A tryptophan in a loop of Cetobacterium thioredoxin offers a broad aromatic face to a partner. Here that partner is a 68-residue minibinder. All structures and effects on binding come from computation, with no experiment behind them.

Target sequence: MDMKTLYSAGMNFDAFMGTGIKSERDRIPKNYSRITMTEDEINIVKNIEKKINFLVSGEPWCMDFQLNVTVLKKFCELNPNFDMAIITKARGEKFLKPLMEVEEFKVPFIVPLTEEFEVCGDIFVERPKEIKKFVYEDVKMDYLKGQYLNETIKDLIEMITKK

Starting binder: MSEREREFVARVDELLRAAGVTDPALRRASALHMLRQFEGYGLDGLDEEDRRTAARKAADSALVYLSD

Structure prediction before any mutation:
Amino acid sequence: MDMKTLYSAGMNFDAFMGTGIKSERDRIPKNYSRITMTEDEINIVKNIEKKINFLVSGEPWCMDFQLNVTVLKKFCELNPNFDMAIITKARGEKFLKPLMEVEEFKVPFIVPLTEEFEVCGDIFVERPKEIKKFVYEDVKMDYLKGQYLNETIKDLIEMITKK
Amino acid sequence: MSEREREFVARVDELLRAAGVTDPALRRASALHMLRQFEGYGLDGLDEEDRRTAARKAADSALVYLSD
């Protein structure tokens, strides 16, 4: 299975979250309200002229997915050149992992693709890089409350601005 | 396992059987694998509809892992 076929099988954010249970869907407005972007960050996102197709592997029950992919949803709302397709963890692990040639597969797994479905930037895996500098248990409660969403924004901006 | 965890495993097993997975040992191993992936769901806190949804989604994922 190739990248284009995987992307075509994906669901948009709202449809994907609609497959979840009520408590999963209900957390999205709360997580969305916690996103605070600076005016500079908003302008960077809005001014990207290239088209990017974001292939995402994840699950509605995954807290890392809910936190970080909600930020990507906001990016797609800000810029009509961005599109997103979400596949399950199982489809990602079975079909996306071999295409990306990675040894470990964690969700969310976010891949920026060109219109031709070629990888065009750094991937985002599981959590923002800043969180990975800590023993997770030491930062877990603050992270789950959305206190590190600024780091997710930073990492996703690096992804979309890579040449 | 708790009562809700046994219910989950039983529901996933039946769904896999209905989908054509005929080996009972494979069905049980798959259902247990999916239970561990959904660790932290708090099955006891879910109503009947959400528990059925969780089992359906787990069975769908198990079928992906089992597919060629």
């Amino acid at each position: 299975m190739d990248m284009k076929t995987l992307y075509s099988a994906g669901m948009n954010f709202d449809a994907f979250m609609g497959t979840g249970i009520k408590s999963e869907r209900d957390r999205i407005p709360k997580n969305y309200s916690r996103i605070t972007m600076t005016e500079d960050e908003i302008n960077i996102v809005k001014n990207i002229e290239k088209k990017i197709n974001f292939l995402v592997s994840g699950e509605p029950w995954c807290m890392d997915f809910q936190l970080n992919v909600t930020v990507l949803k906001k990016f797609c709302e800000l810029n009509p050149n961005f599109d997103m397709a979400i596949i399950t963890k199982a489809r990602g692990e079975k079909f996306l992992k071999p295409l990306m040639e990675v040894e470990e597969f964690k969700v969310p797994f976010i891949v920026p693709l060109t219109e031709e479905f070629e990888v065009c930037g750094d991937i985002f895996v599981e959590r923002p890089k800043e969180i990975k500098k800590f023993v997770y248990e030491d930062v877990k409660m603050d992270y789950l409350k959305g206190q590190y969403l600024n780091e997710t924004i930073k990492d996703l901006i690096e992804m979309i601005t890579k040449k | 396992m708790s009562e809700r965890e046994r219910e989950f495993v039983a529901r996933v097993d039946e769904l896999l059987r209905a989908a054509g997975v005929t080996d009972p040992a494979l069905r049980r191993a798959s259902a247990l694998h999916m239970l561990r992936q959904f660790e932290g769901y708090g099955l006891d806190g879910l109503d009947e509809e959400d528990r059925r949804t969780a089992a359906r989604k787990a069975a769908d994922s198990a079928l992906v892992y089992l597919s060629d």

The tryptophan is target Trp61, and binder Phe38 and Tyr41 lie against it. The binder's third helix runs from target Ile21 and Thr19 toward Ala90, Arg91, Glu93 and Lys94. Each round changes the running best, initially the starting binder.

Q: Is the K57Q/V64F/D68K variant predicted to bind more tightly or more loosely than the running best?

A: Far more loosely. Binder Lys57 hydrogen-bonds to target Thr19, and Val64 nestles against target Ala90 and Arg91, where phenylalanine may be too bulky. Binder Asp68 only grazes target Lys94. The variant has no reliable modelled placement, so its contacts are unknown.

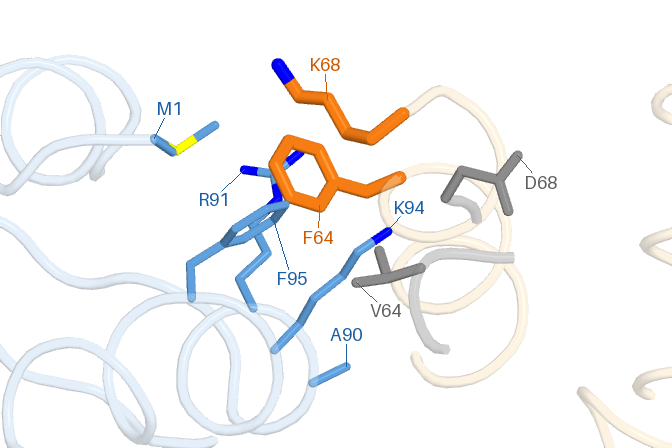
V64F/D68K near target Ala90, Arg91 and Lys94, with old side chains gray, new ones orange and target residues blue. In every panel, a dashed line is a polar contact in that particular model; a bond that most other predictions lack is treated as absent in the text.

Q: Does K57S/V64I/L66I give tighter predicted binding?

A: No, much weaker. Serine has far less reach than binder Lys57, and β-branched isoleucine suits a helix less well than Leu66, which only brushes target Lys94. No clear docking emerges to assign blame.

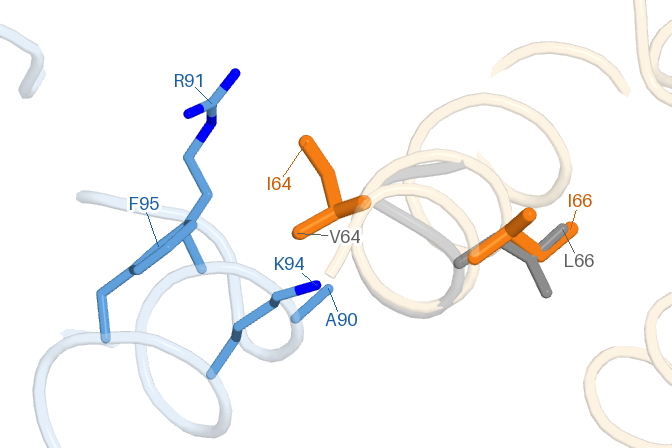
V64I/L66I overlaid on the earlier pose, near target Ala90, Arg91 and Lys94.

Q: Can F38E/Y41F/K57Y be expected to benefit binding?

A: No, it is predicted to be detrimental, with an uncertain pose. Glutamate replaces a binder ring that covers target Trp61, and phenylalanine lacks the hydroxyl for Tyr41's hydrogen bond to target Glu24.

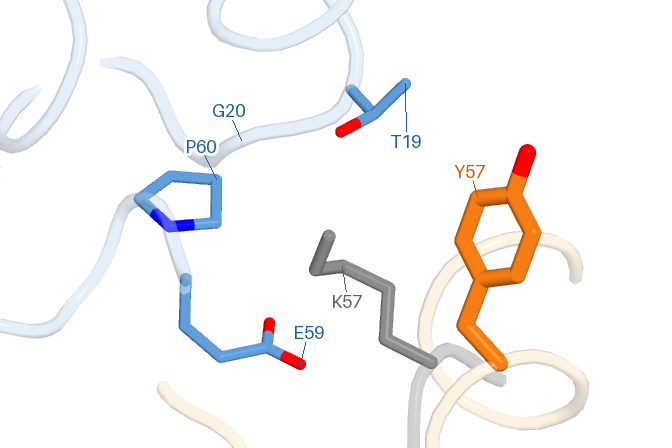
K57Y overlaid on the earlier pose, near target Thr19, Glu59 and Pro60.

Q: Suppose someone swaps in F38K/V64M/D68E. Is that a predicted upgrade?

A: No, a large downgrade, without a dependable complex. Two nonpolar binder contacts are altered together: the ring on target Trp61 becomes charged, and the compact valine by target Ala90 becomes long and flexible.

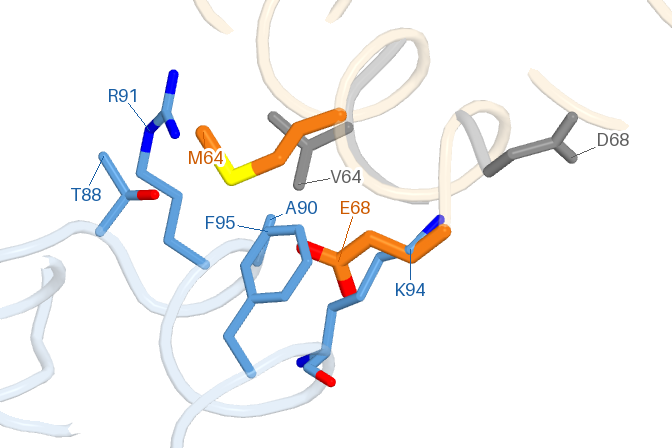
V64M/D68E overlaid on the earlier pose, near target Ala90, Arg91 and Lys94.

Q: Does F38S/L46I/K57F improve or worsen modelled binding?

A: It worsens it. Serine probably cannot cover target Trp61 as binder Phe38 does, and isoleucine reshapes the side chain touching target Ile21. The placement is too doubtful to confirm either effect.

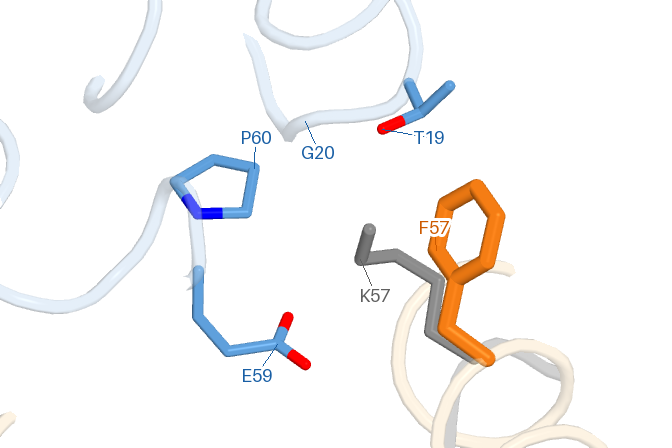
K57F overlaid on the earlier pose, near target Thr19, Glu59 and Pro60.

Q: Is L46I/S61Q/V64Y tolerated without loss of predicted affinity?

A: No, affinity is lost and the pose is unresolved. Binder Ser61 skims target Glu59 and Ala90, with Val64 one turn along. Enlarging both may crowd this stretch.

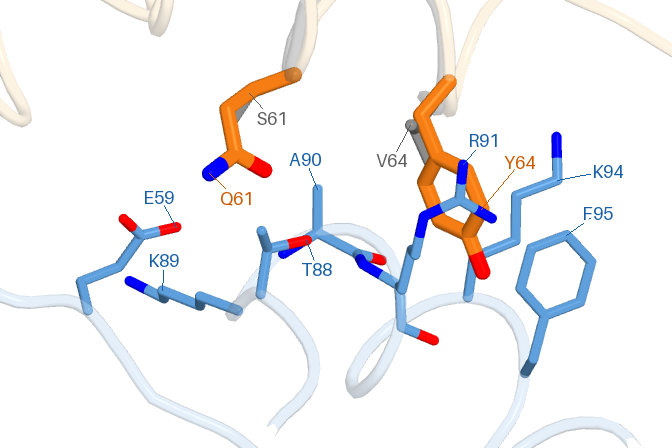
S61Q/V64Y overlaid on the earlier pose, near target Glu59, Ala90 and Arg91.

Q: Is the Y41H/L46Q/L66V variant a tighter or a looser binder in the prediction?

A: Looser, with no settled position. Histidine offers a smaller ring to target Trp61 and less reach toward Glu24, while glutamine puts a polar group where binder Leu46 meets target Ile21.

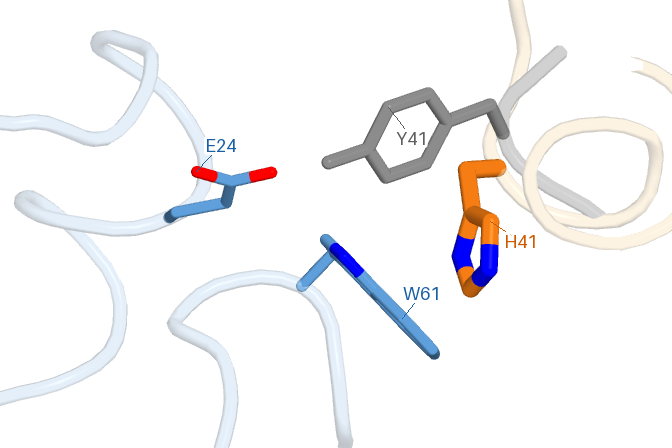
Y41H overlaid on the earlier pose, near target Glu24 and Trp61.

Q: Is D50S/K57R/S61D computed to bind more tightly than the running best?

A: No, more weakly, and its docking is uncertain. Arginine preserves binder Lys57's charge, but serine shortens the side chain on target Ile21, and the new aspartate may repel target Glu59.

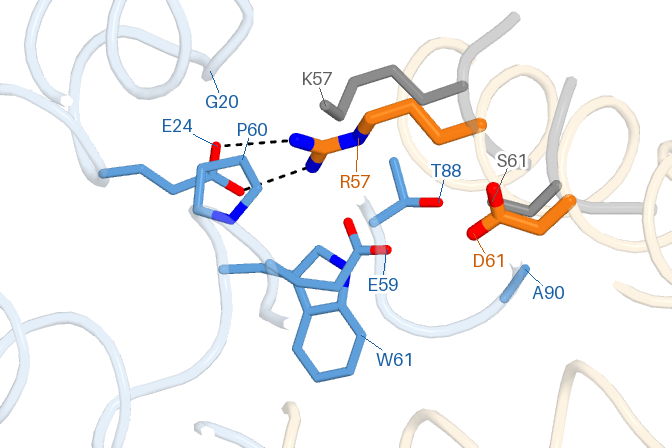
K57R/S61D near target Glu24, Glu59, Pro60 and Ala90.

Q: Can F38Y/T53M/S67D be regarded as beneficial in the model?

A: No, it is detrimental, and no trustworthy pose results. Binder Ser67 hydrogen-bonds to target Lys94, and Thr53 touches target Ile21. Aspartate and methionine look chemically compatible with those partners, and tyrosine keeps a ring for target Trp61, so these contacts do not explain the loss.

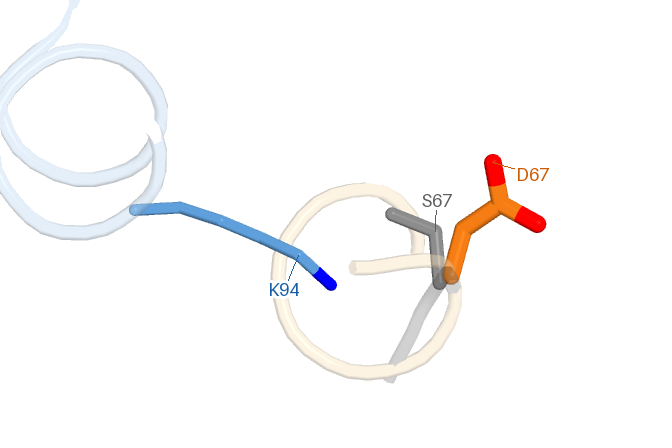
S67D overlaid on the earlier pose, near target Lys94.

Q: Would swapping in F38Y/L46F/S61G upgrade predicted binding?

A: No, it is a downgrade, with unclear geometry. The binder side chains facing target Trp61 and Ile21 both grow, and glycine may loosen the third helix.

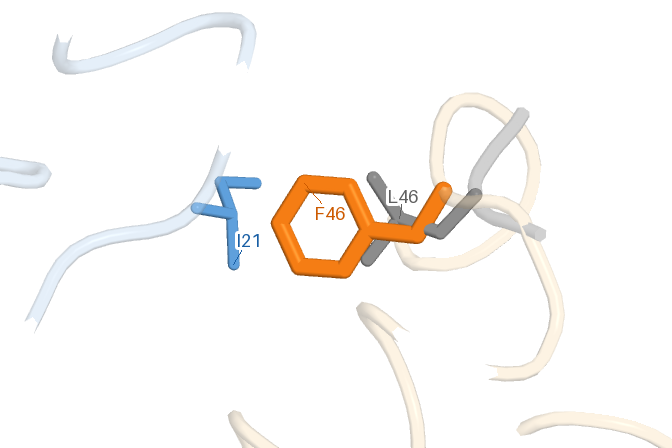
L46F overlaid on the earlier pose, near target Ile21.

Q: Can you tell me whether K57Q/V64I/D68E improves or worsens computed binding?

A: It worsens it, leaving the pose in doubt. Glutamine removes the charge at binder position 57, and isoleucine adds a carbon against target Ala90 and Arg91. Even these modest changes are unfavorable together.

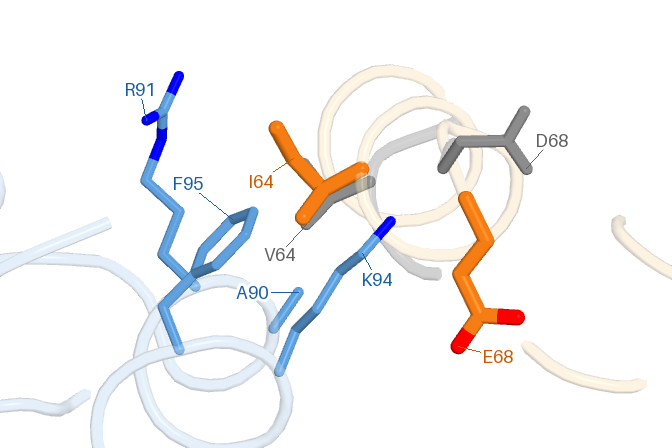
V64I/D68E near target Ala90, Arg91 and Lys94.

Q: Is D50A/S67I/D68E tolerated with predicted affinity intact?

A: No, affinity falls, and the binder finds no convincing placement. Alanine offers target Ile21 less surface than binder Asp50 does, and isoleucine lacks the hydroxyl that Ser67 presents to target Lys94.

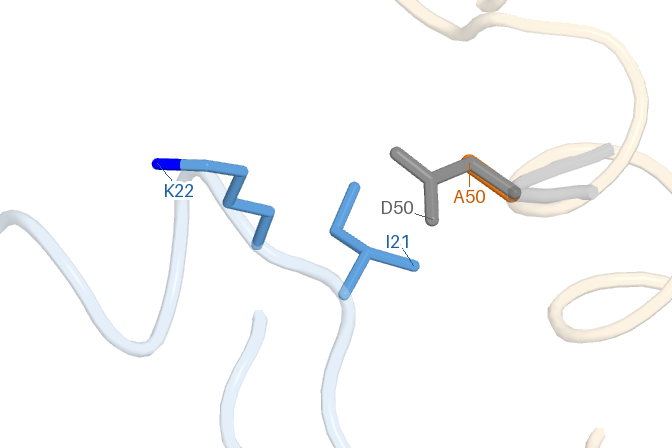
D50A overlaid on the earlier pose, near target Ile21 and Lys22.

Q: Does F38L/K57V/S67D make the modelled interaction tighter or looser?

A: Looser. The binder gives up a flat ring on target Trp61, an amine by Thr19 and a hydroxyl by Lys94. With the complex poorly defined, their effects cannot be separated.

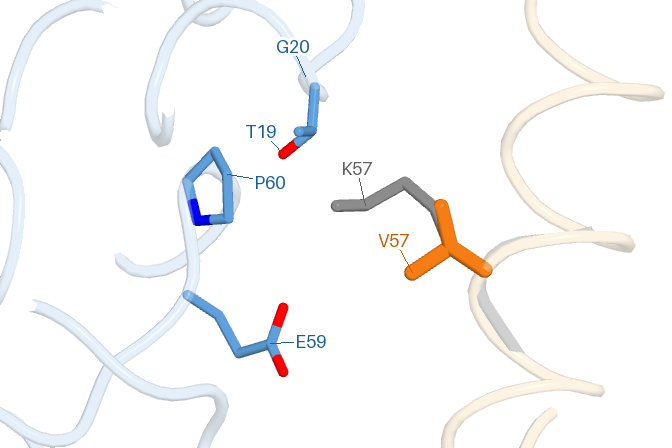
K57V overlaid on the earlier pose, near target Thr19, Glu59 and Pro60.

Q: Is the K57A/Y65R/S67E variant expected to bind more tightly?

A: No, far more weakly, with no credible pose. Binder Tyr65 rests on target Ala90 and hydrogen-bonds to Glu93. The new charges look complementary to target Glu93 and Lys94, but that alone does not ensure a fit, and alanine strips away most of binder Lys57.

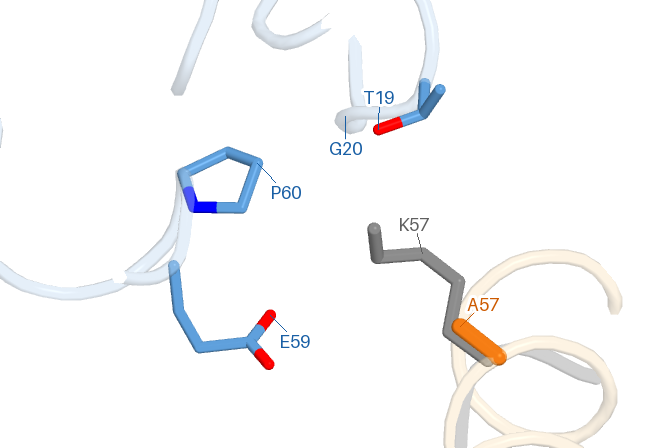
K57A overlaid on the earlier pose, near target Thr19, Glu59 and Pro60.

Q: Is Q37F/Y41K/Y65H predicted to be beneficial?

A: No, it is detrimental, and the arrangement is uncertain. Binder Gln37 lies at the fringe of target Trp61 and Lys89. A ring there may not make up for removing Tyr41's ring from target Trp61.

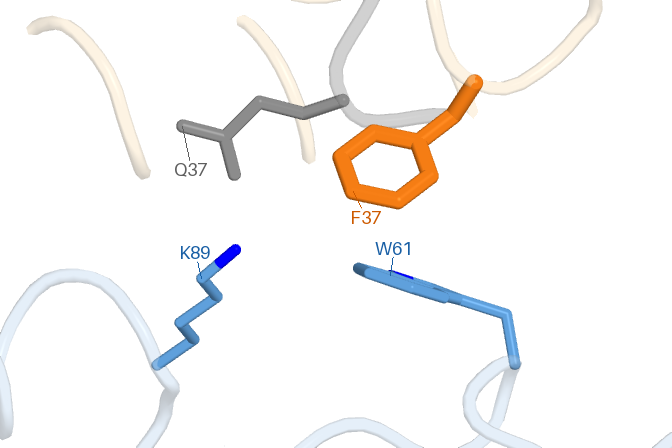
Q37F overlaid on the earlier pose, near target Trp61 and Lys89.

Q: Suppose someone swaps in T53R/A54R/R56A. Would predicted binding be upgraded?

A: Yes, greatly, and this becomes the running best. Binder Ala54 has no lasting target contact, whereas Arg54 forms a salt bridge with target Glu24. Position 53 trades packing on target Ile21 for a hydrogen bond to the Gly18 backbone, despite the like charge of target Arg25 nearby. Position 56 has no stable contact before or after.

Elsewhere, binder Lys57 now pairs with target Glu59, and Tyr41 gains a hydrogen bond to the target Trp61 backbone and packing on Met63. The long arginines plausibly reach polar partners that short side chains miss, though no single change can be credited.

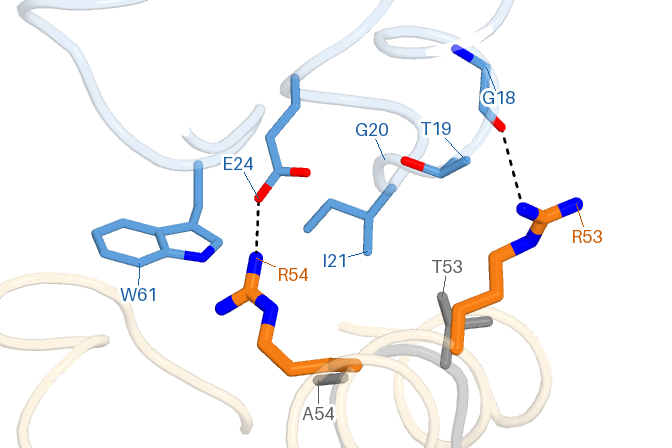
T53R/A54R near target Gly18, Ile21, Glu24 and Trp61.

Q: Does L46E/K57L/Y65H improve or worsen predicted binding relative to the running best?

A: It improves it, and the changes are kept. Binder Leu57 gives up the salt bridge to target Glu59 but still lies on Pro60, a nonpolar ring suited to leucine. Binder His65 stays on target Ala90 without the hydrogen bond to Glu93, and position 46 lets go of target Ile21.

Binder Tyr41 loses its two recent contacts. However, Asp50 gains a salt bridge with target Arg25, and Arg54 settles against target Ile21 and Trp61, which may outweigh the losses. Y65H also appears in an earlier losing combination, so a group's result is no verdict on each member.

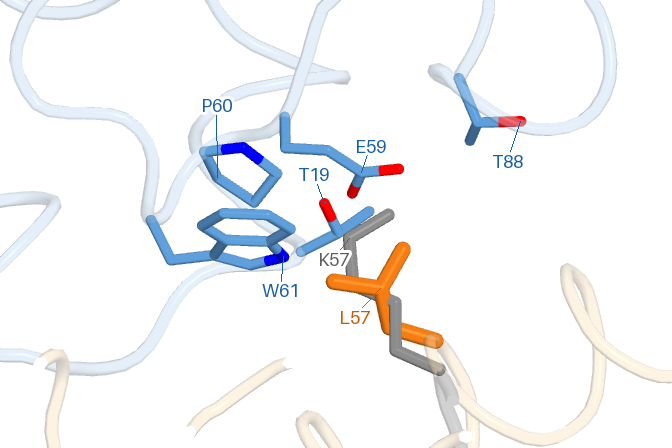
K57L near target Thr19, Glu59, Pro60 and Trp61.

The best design overall carries T53R/A54R/R56A and L46E/K57L/Y65H. Its modelled interface is confident, and its predicted binding is far better than the start's.

Final binder: MSEREREFVARVDELLRAAGVTDPALRRASALHMLRQFEGYGLDGEDEEDRRRRAALAADSALVHLSD

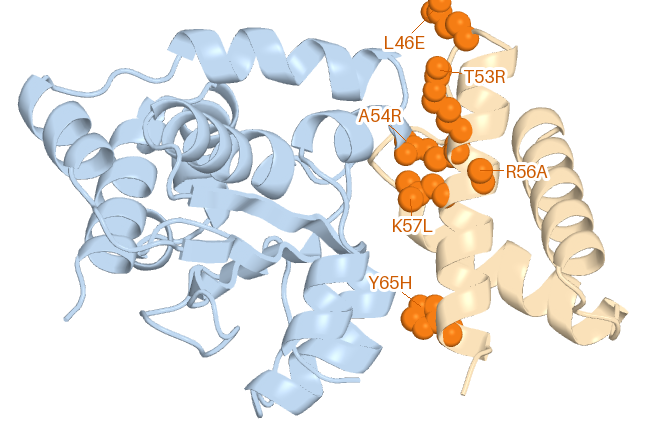
The final complex, with the target pale blue, the binder pale orange and side chains that differ from the start as orange spheres.

The predictions favor nonpolar cover for target Trp61 and Pro60, supplied by rings at binder positions 38 and 41 and leucine at 57. Around it they favor complementary charges: binder Arg54 for target Glu24, Asp50 for Arg25 and Asp60 for Arg91, with binder Arg53 reaching the target Gly18 backbone. At the far end, compact binder Val64 fits against target Ala90, Arg91 and Lys94, His65 rests on Ala90, and Ser67 hydrogen-bonds to Lys94.

The predictions argue against removing the rings on target Trp61, enlarging binder Val64 or replacing Ser67. Those cautions are tentative, since each comes from combined changes with uncertain poses.